# Fitting a minibinder to a helical patch on a family 18 glycosyl hydrolase

The site studied here mixes two kinds of chemistry. Leucine, phenylalanine and alanine side chains lie along short helices, interspersed with threonines and charged residues. A binder has to cover the oily groups closely while accommodating polar neighbors that would otherwise face water.

The target is a glycosyl hydrolase family 18 protein from Firmicutes bacterium CAG:238, and the sequence shown may be a single domain of it.

Target sequence: MKHADLVAFLKAARLTADDNTALTGMELYPVWAVGIAVAKDSRYQYNSKLYKVVQAHTTQADWTPDIAPALWAVIDAEHAGTLEDPIPAVAGMEYIKGKYYIEGETIYLMNREGMADGESVVLHYLPSQLVGQYFEAV

The binder is a 64-residue miniprotein with three helices.

Starting binder sequence: MTEQDKKILRWFARHFGKLIGLDLEEVEAYLKNPEKNRAEFFEKLEKMVEYFKKHGKLPKKPLR

Backbone model:
Amino acid sequence: MKHADLVAFLKAARLTADDNTALTGMELYPVWAVGIAVAKDSRYQYNSKLYKVVQAHTTQADWTPDIAPALWAVIDAEHAGTLEDPIPAVAGMEYIKGKYYIEGETIYLMNREGMADGESVVLHYLPSQLVGQYFEAV
Amino acid sequence: MTEQDKKILRWFARHFGKLIGLDLEEVEAYLKNPEKNRAEFFEKLEKMVEYFKKHGKLPKKPLR
């Protein structure tokens, strides 16, 4: 296998990743911009979310992904919160004890001492900022 | 490889590497010196590529 074959495979394979896996690598997808041709099922970042193209089109300023449901679907997959399917961490979200969260490339276990399993709390910080208090890096 | 390509490879290894026995340390070694021939590294990846070509998706169970 040549390096170019590996690169081609990686680019193709990431397009077939399920929505949960795609959300863990949002920064790897292109950013939405006006005047680009987008193919059905490709993924684009817009306004801190990941959107999937519903039908092929050329993007226009009047039809941003958030207001054009005939052209775009937000990728908002429900996550089990397991090590294999961690929940994407967002500051200000409700975190559940016993669930796994992903921030960038790192997975964290919510393990706050004194909380019961399944109990939750809203935290205004990301897991990396609360290691040793609410989270343990895995 | 571009920096973007390296990020995609690291992401792939994190989520799918276990299915072919590829760990992140092997990936980092490859990225540090991509021109070095790593037969075992590429043999693992070729199994995944063959699966992907045949099924049009990534596996959910370890490959043999």
């Amino acid at each position: 296998m040549k390096h170019a074959d590996l690169v081609a495979f990686l680019k193709a394979a990431r397009l077939t990743a399920d929505d949960n896996t795609a959300l863990t690598g949002m920064e790897l997808y292109p950013v939405w911009a006006v005047g680009i041709a987008v193919a059905k099922d490709s993924r684009y970042q817009y306004n801190s979310k990941l959107y999937k193209v519903v039908q092929a089109h050329t993007t226009q300023a009047d039809w941003t992904p958030d207001i054009a449901p005939a052209l775009w679907a937000v990728i908002d997959a429900e996550h089990a919160g397991t090590l294999e399917d961690p929940i994407p961490a967002v500051a200000g979200m409700e975190y559940i004890k016993g669930k796994y969260y992903i921030e960038g490339e790192t997975i964290y276990l919510m393990n706050r001492e004194g909380m019961a399993d399944g109990e939750s709390v809203v935290l205004h910080y990301l897991p990396s900022q609360l290691v040793g208090q609410y989270f343990e890096a895995v | 490889m571009t920096e973007q390509d390296k990020k995609i490879l690291r992401w792939f290894a994190r989520h799918f590497g276990k299915l072919i026995g590829l760990d992140l340390e092997e990936v980092e070694a490859y990225l540090k010196n991509p021109e070095k021939n790593r037969a075992e590294f590429f043999e693992k990846l070729e199994k995944m590529v063959e699966y992907f070509k045949k099924h049009g998706k990534l596996p959910k169970k370890p490959l043999r």

All structures and binding outcomes here are computed, and none has been measured. Each variant is compared with the parent sequence, meaning the best design so far, and its substitutions are carried forward only if it becomes the new parent. Substitutions always refer to the binder.

## The two main contact helices

At the start, binder helix 1 lies across target L10, R14, T21, T24 and L28, while binder helix 3 covers target M1, F9 and their neighbors.

The first variant, E46W with L58W, is predicted to bind more weakly. In the parent, binder E46 hydrogen-bonds to the backbone of target M1, and binder L58, in a loop, rests against target F9 and A13. Two bulky rings may be hard to accommodate, but the variant has no reliable modelled placement in which to check this.

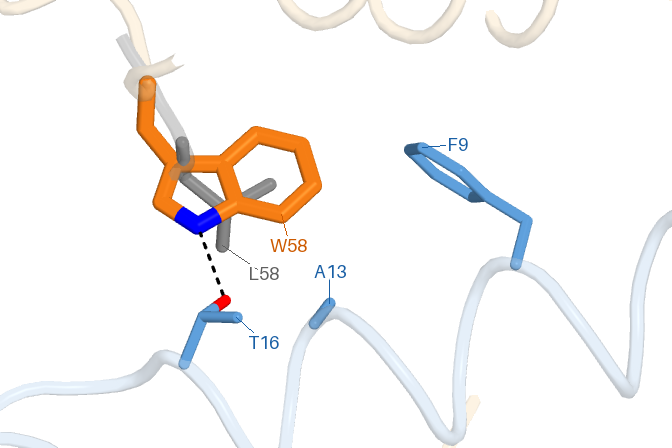
L58W near target F9, A13 and T16, with the old side chain in gray, the new one in orange and target residues in blue. Dashes in these pictures mark polar contacts in a single prediction; the text goes by what most predictions agree on, which may be fewer bonds.

Combining I8V, F42Y and M48R is computed to be unfavorable. Binder I8 originally touches target L10, R14 and L28, binder F42 meets target M1, and binder M48 meets target F9. Shortening one nonpolar side chain and making two others more polar could erode that packing, although the new pose is too uncertain to tell.

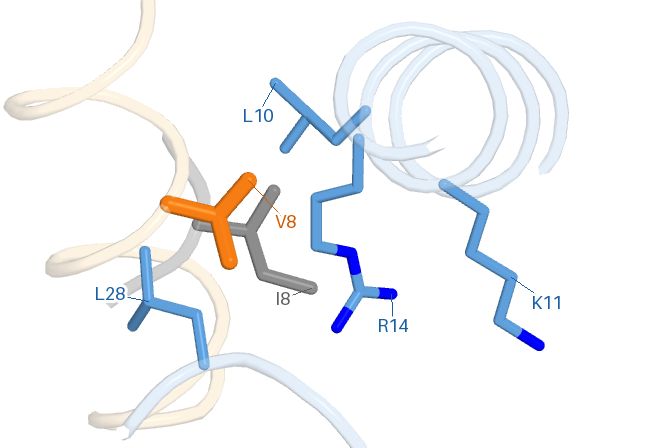
I8V with target L10, K11, R14 and L28.

With I8L and E35M, computed binding goes up, and this variant becomes the parent sequence. Binder L8 keeps target L10 and R14 and trades L28 for K11. Leucine branches farther from the backbone than isoleucine, which may suit both the helix and the hydrocarbon stems of the target's lysine and arginine. Binder loop position 35 has no lasting target contact before or after, so position 8 is the likelier cause, though the two are not tested separately.

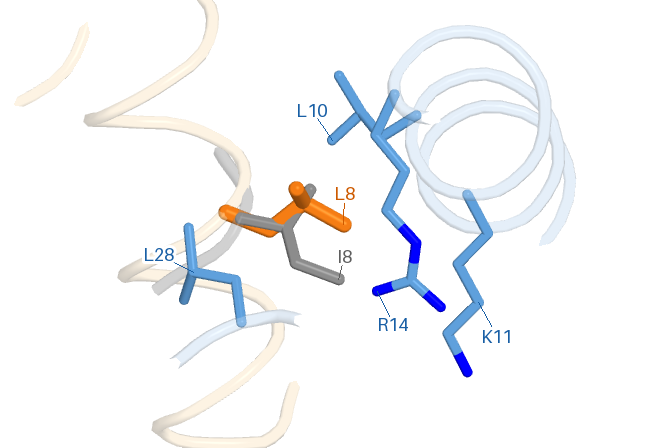
I8L with target L10, K11, R14 and L28.

H15R, V49A and F52Q together give a predicted gain, and all three pass into the parent sequence. Binder R15 still lies on target T21 and T24 but lacks histidine's hydrogen bond to T24. Binder A49 keeps target F9 and gives up M1, while binder Q52 only grazes target A12 and T16, where phenylalanine packed broadly. These losses do not explain the result. Less bulk on helix 3 may let the binder settle differently, as binder F12 now reaches target A13.

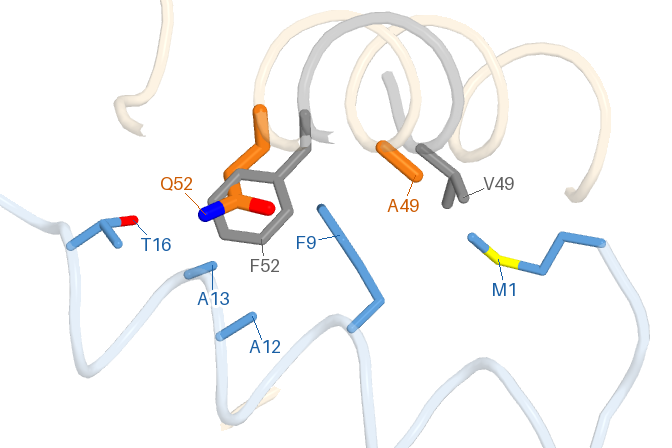
F52Q and V49A with target M1, F9, A12, A13 and T16.

## The face of helix 1

The pair K7R and F12T brings a large predicted loss. Binder R7 forms a salt bridge with target E27, where lysine only brushed target L28. Binder T12, however, retains just L10 of the target patch of F9, L10 and A13 that phenylalanine covered. An exposed salt bridge is probably poor compensation for uncovering that nonpolar surface.

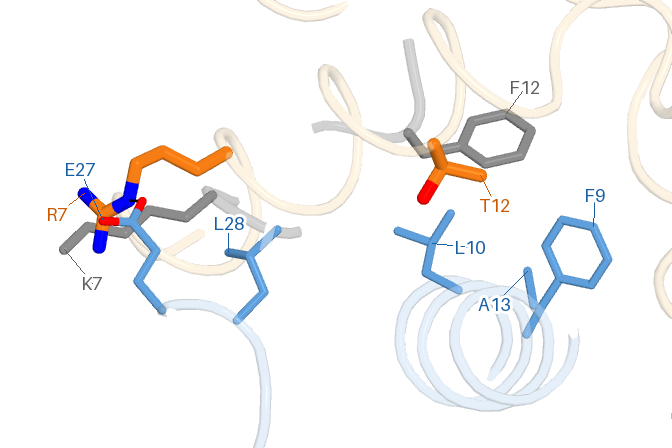
F12T and K7R with target F9, L10, A13, E27 and L28.

Computed binding goes down with L8T and N37Y. Binder T8 keeps target L10 and R14 and adds a hydrogen bond to R14, but no longer reaches K11. Binder W11 also loses target R14. Neither residue at binder loop position 37 holds a target contact, which suggests that threonine is too short or too polar for position 8.

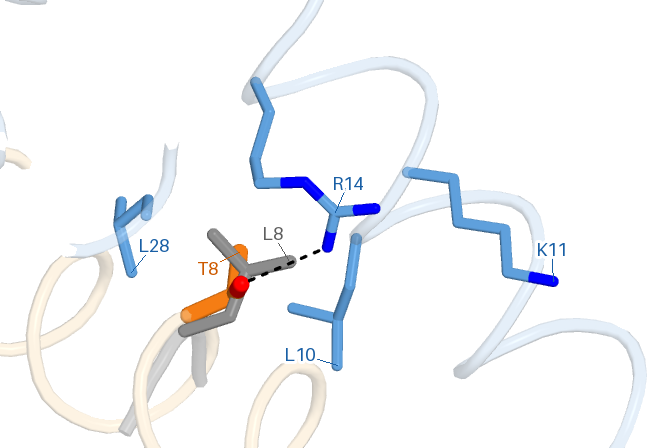
L8T with target L10, K11, R14 and L28.

A variant carrying F12L, R15Y and F16R is predicted to bind much more weakly. Binder L12 touches only target F9, and binder Y15 keeps target T21 but loses T24. Binder R16 exchanges packing on target T21 for a salt bridge to target D18. Again, a new charge pair accompanies reduced coverage at position 12, and the lost packing plausibly matters more.

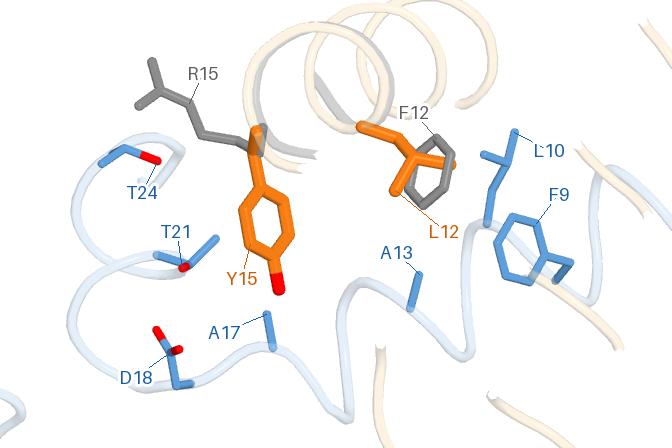
F12L and R15Y with target F9, L10, A13, A17, D18, T21 and T24.

W11Y plus M48F is computed to be strongly unfavorable. Binder W11 spans target R14, A17, T21, G25 and L28 and hydrogen-bonds to T24, a combination that tyrosine's smaller ring is unlikely to reproduce. Phenylalanine at binder position 48 also puts a rigid ring where methionine met target F9. With no dependable pose for the variant, either could be responsible.

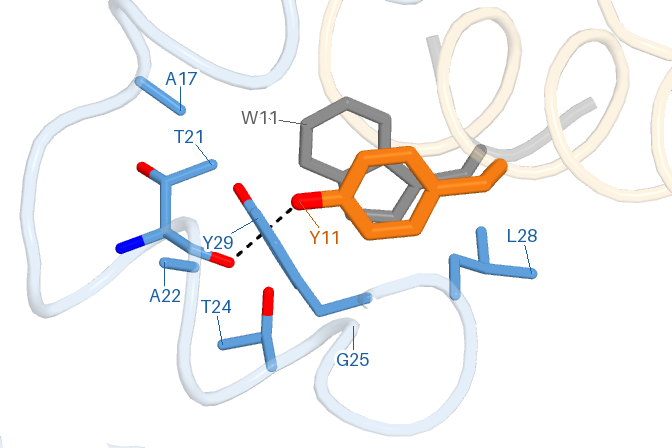
W11Y with target A17, T21, A22, T24, G25, L28 and Y29.

## Helix 3 and the target's first helix

For F16Y, L45F and A49G, computed binding falls sharply. Binder Y16 adds target A17 and a hydrogen bond to D18 to its contact with T21, and binder F45 extends from target M1 to L6 and F9. Binder G49 nearly loses target F9, however, and binder Y30 and P34 give up interactions with target H3. The larger rings may shift the binder, and glycine may destabilize helix 3, so added contacts need not mean a better fit.

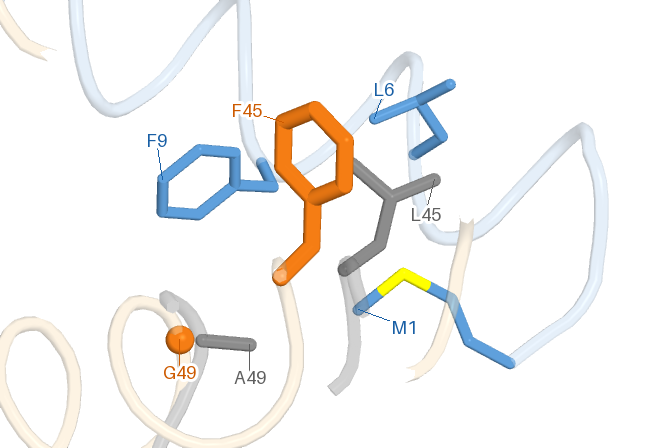
L45F and A49G with target M1, L6 and F9.

The variant with E46D and Q52M is predicted to bind more tightly and becomes the parent sequence. Binder D46 preserves the hydrogen bond to the backbone of target M1, though it no longer packs against that residue. Binder M52 settles onto target A12 and A13, where glutamine made only glancing contact with A12 and T16. A flexible nonpolar chain seems well matched to these small methyl groups, but the aspartate may share the credit.

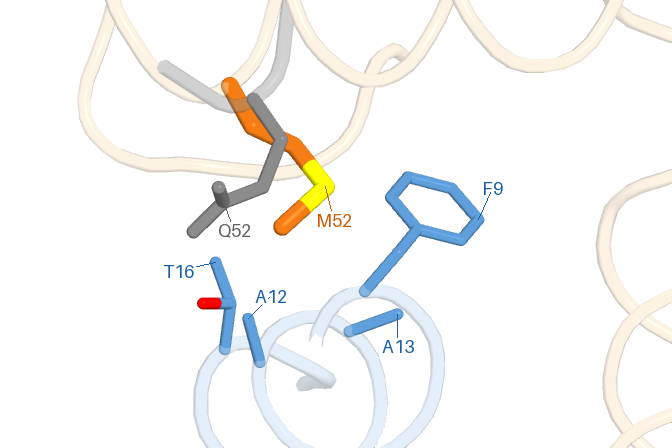
Q52M with target F9, A12, A13 and T16.

## The helix 1 contacts and the flanking loops

L8T paired with R15T gives a predicted loss. Binder T8 again hydrogen-bonds to target R14, but drops K11 and L28, both of which leucine touches in this parent. Binder T15 scarcely reaches target T21 and T24. Both positions appear to need more length than threonine offers.

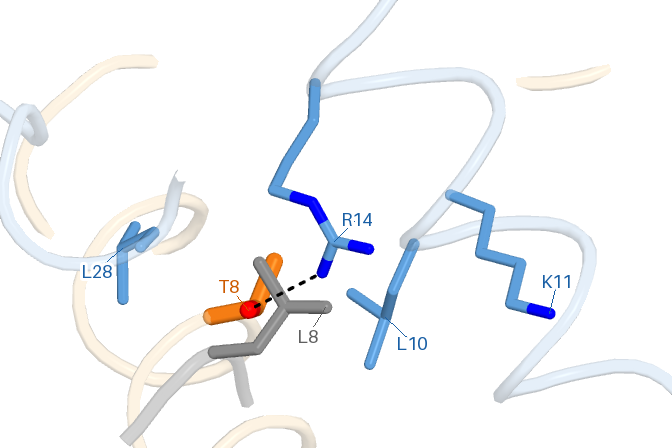
L8T with target L10, K11, R14 and L28.

Together, Q4L, K7F and L58N are computed to be highly unfavorable. Binder L4 and F7 turn light touches into packing on target L28, with F7 also meeting E27. Binder N58 loses leucine's contact with target A17 but hydrogen-bonds to target T16 and to the backbone of A13 and T16. The contacts do not account for the drop. One possibility is that the new hydrogen bonds fail to repay the cost of stripping water from polar groups.

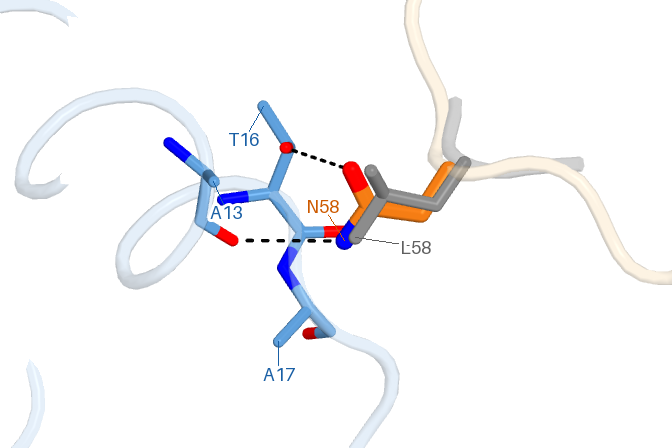
L58N with target A13, T16 and A17.

Computed binding drops steeply with P34A and M52S. In the parent, binder P34 sits against target H3, and binder M52 covers target A12 and A13. Alanine may loosen the loop, and serine is probably too short to cover the alanines, but the variant cannot be positioned with confidence.

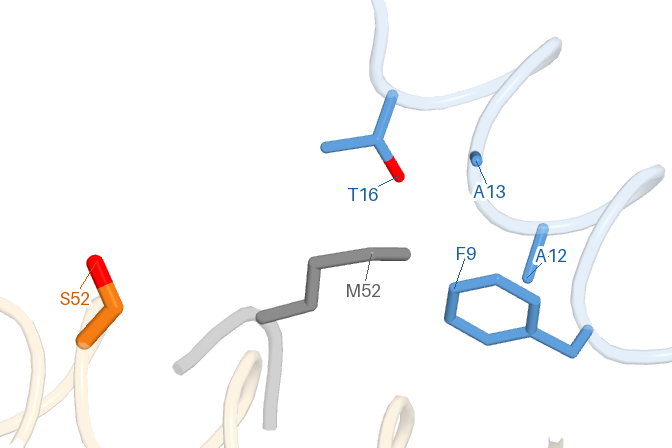
M52S with target F9, A12, A13 and T16, the variant being laid onto the parent's pose.

## Around the target's N-terminus and alanine patch

Substituting Y30E and F42A is predicted to weaken binding. Binder Y30, on helix 2, hydrogen-bonds to target H3 and touches L6, whereas glutamate holds no steady contact. Binder A42 only skims target M1, where phenylalanine covered M1, K2 and H3. The two rings probably help seat this end of the interface.

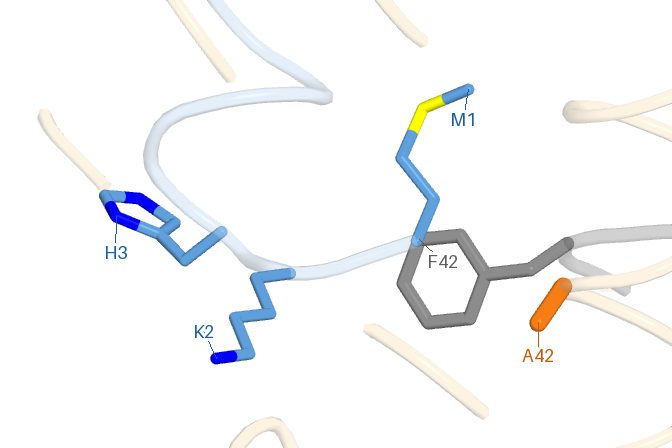
F42A with target M1, K2 and H3.

F42Y with M52F produces a large predicted loss. Binder Y42 keeps target M1 but loses K2 and H3. Binder F52 contacts target F9, A12 and T16 and leaves A13. The result fits the earlier gain when phenylalanine left position 52, suggesting that a rigid ring is awkward there, although the added hydroxyl at position 42 could matter too.

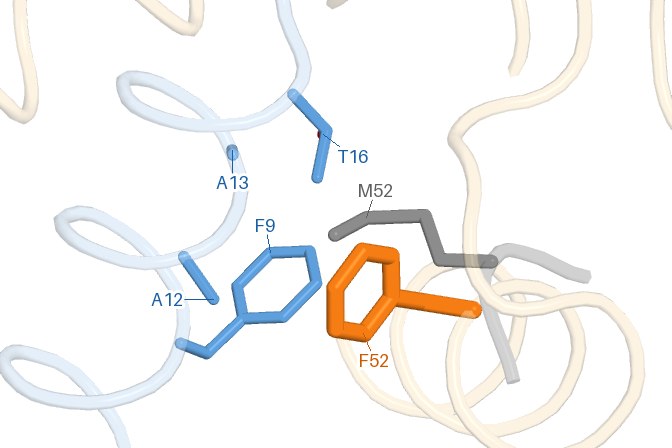
M52F with target F9, A12, A13 and T16.

## The surface from target L10 to L28

The L8N and G56S variant is predicted to bind far more weakly. Binder N8 retains target L10 and L28 but loses K11 and R14, while binder loop position 56 just brushes target T16 before and after. Asparagine resembles leucine in shape, so its polar amide between target leucines is a likely liability. Replacing a loop glycine could also strain the binder.

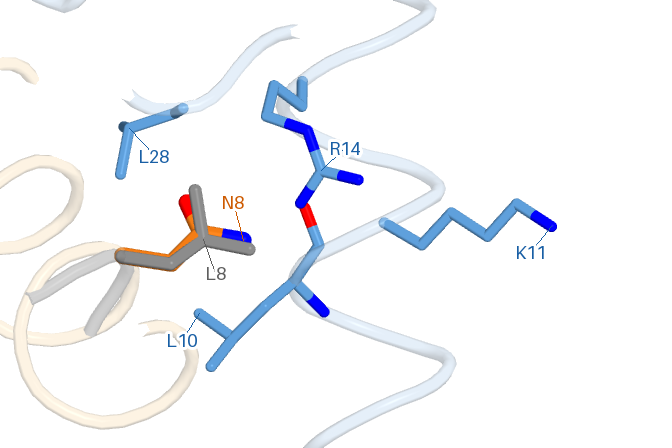
L8N with target L10, K11, R14 and L28.

With W11Y, F12Y and F42Q, computed binding goes down a long way. These substitutions alter the tryptophan bonded to target T24, add a hydroxyl to the ring covering target F9, L10 and A13, and remove the ring beside target M1, K2 and H3. No trustworthy pose emerges, as with the earlier W11Y variant, so the individual effects remain unknown.

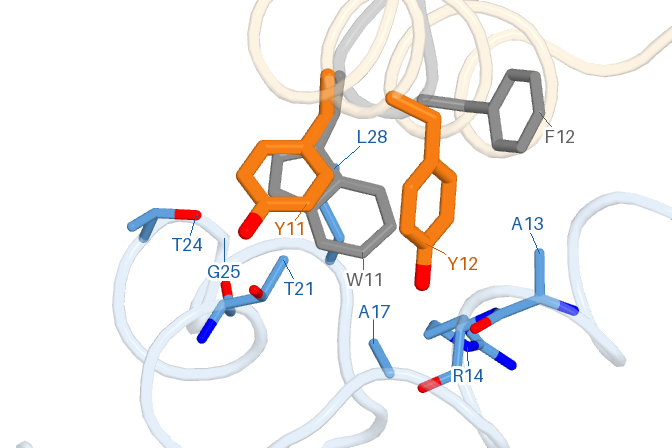
W11Y and F12Y with target A13, R14, A17, T21, T24, G25 and L28, the variant being laid onto the parent's pose.

R15H and A49V, both returns to starting residues, are computed to be very unfavorable. Binder H15 keeps target T21 and T24 and regains the hydrogen bond to T24. Binder V49 touches target F9 as alanine did, but neighboring binder L45 loses F9. The contacts explain little, yet the result suggests that R15, A49 or both matter in this parent.

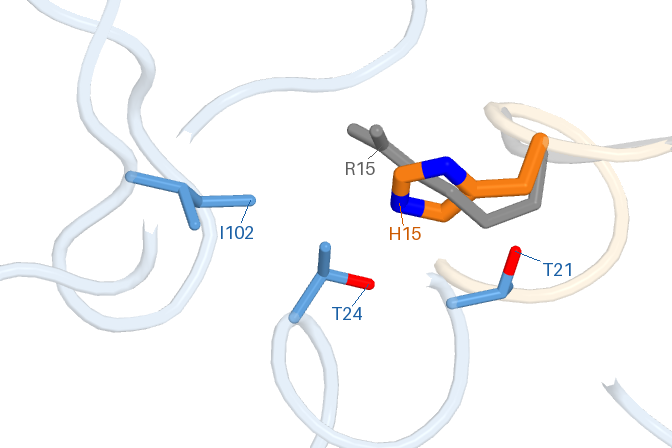
R15H with target T21, T24 and I102, the parent being laid onto the variant's pose.

Q4L combined with L8F gives a substantial predicted loss. Binder L4 packs against target L28, which glutamine only grazed, and its backbone hydrogen-bonds to target R14. Binder F8 keeps target L10, R14 and L28 and swaps K11 for A13. The ring may be too bulky here, but Q4L also appeared in another strongly unfavorable variant and may contribute.

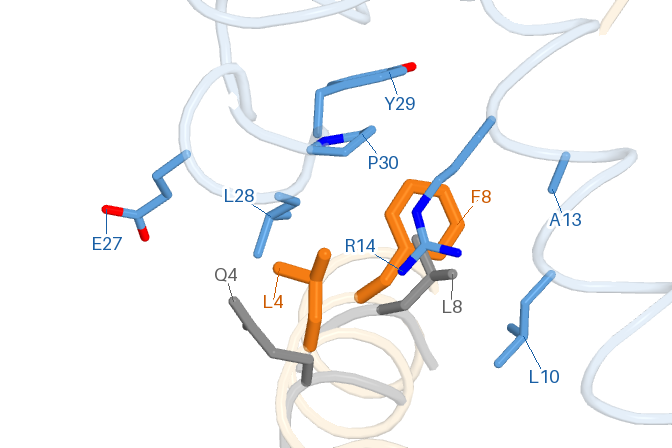
L8F and Q4L with target L10, A13, R14, E27, L28, Y29 and P30.

## What this target wants from a binder

The best design is the parent sequence established by E46D and Q52M. Relative to the start it carries I8L, H15R, E35M, E46D, V49A and F52M. It is predicted to bind much more tightly than the starting design, and its interface is modelled with confidence.

Final binder sequence: MTEQDKKLLRWFARRFGKLIGLDLEEVEAYLKNPMKNRAEFFEKLDKMAEYMKKHGKLPKKPLR

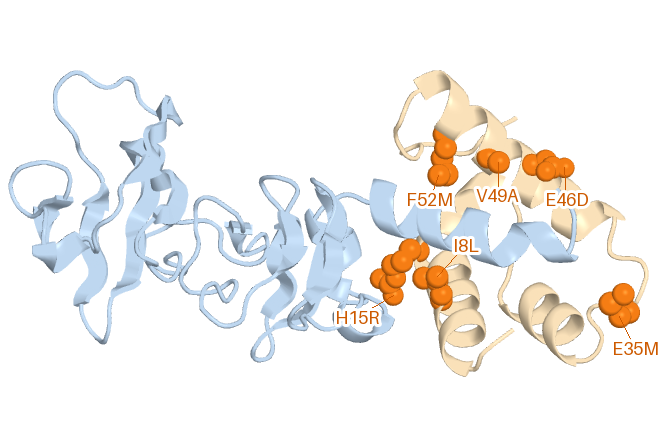
The whole final complex, with the target in pale blue, the binder in pale orange and side chains that differ from the start as orange spheres.

Because every variant combines substitutions, preferences at single positions are inferences. On binder helix 1, the predictions favor leucine at position 8 against target L10, K11, R14 and L28, tryptophan at 11 for broad packing and a hydrogen bond to target T24, and phenylalanine at 12 over target F9, L10 and A13. At position 15 they favor arginine's long chain across target T21 and T24.

On binder helix 3, they favor a small alanine at 49 beside target F9 and a flexible methionine at 52 over target A12 and A13. At the target's N-terminus, they favor keeping binder Y30 and F42, with D46 bonded to the backbone of target M1.

The predictions argue against short, polar or aromatic replacements at binder position 8, against replacing the rings at 11, 12 and 42, and against extra bulk around target F9. Above all, they favor preserving close nonpolar packing over trading it for a new salt bridge or hydrogen bond.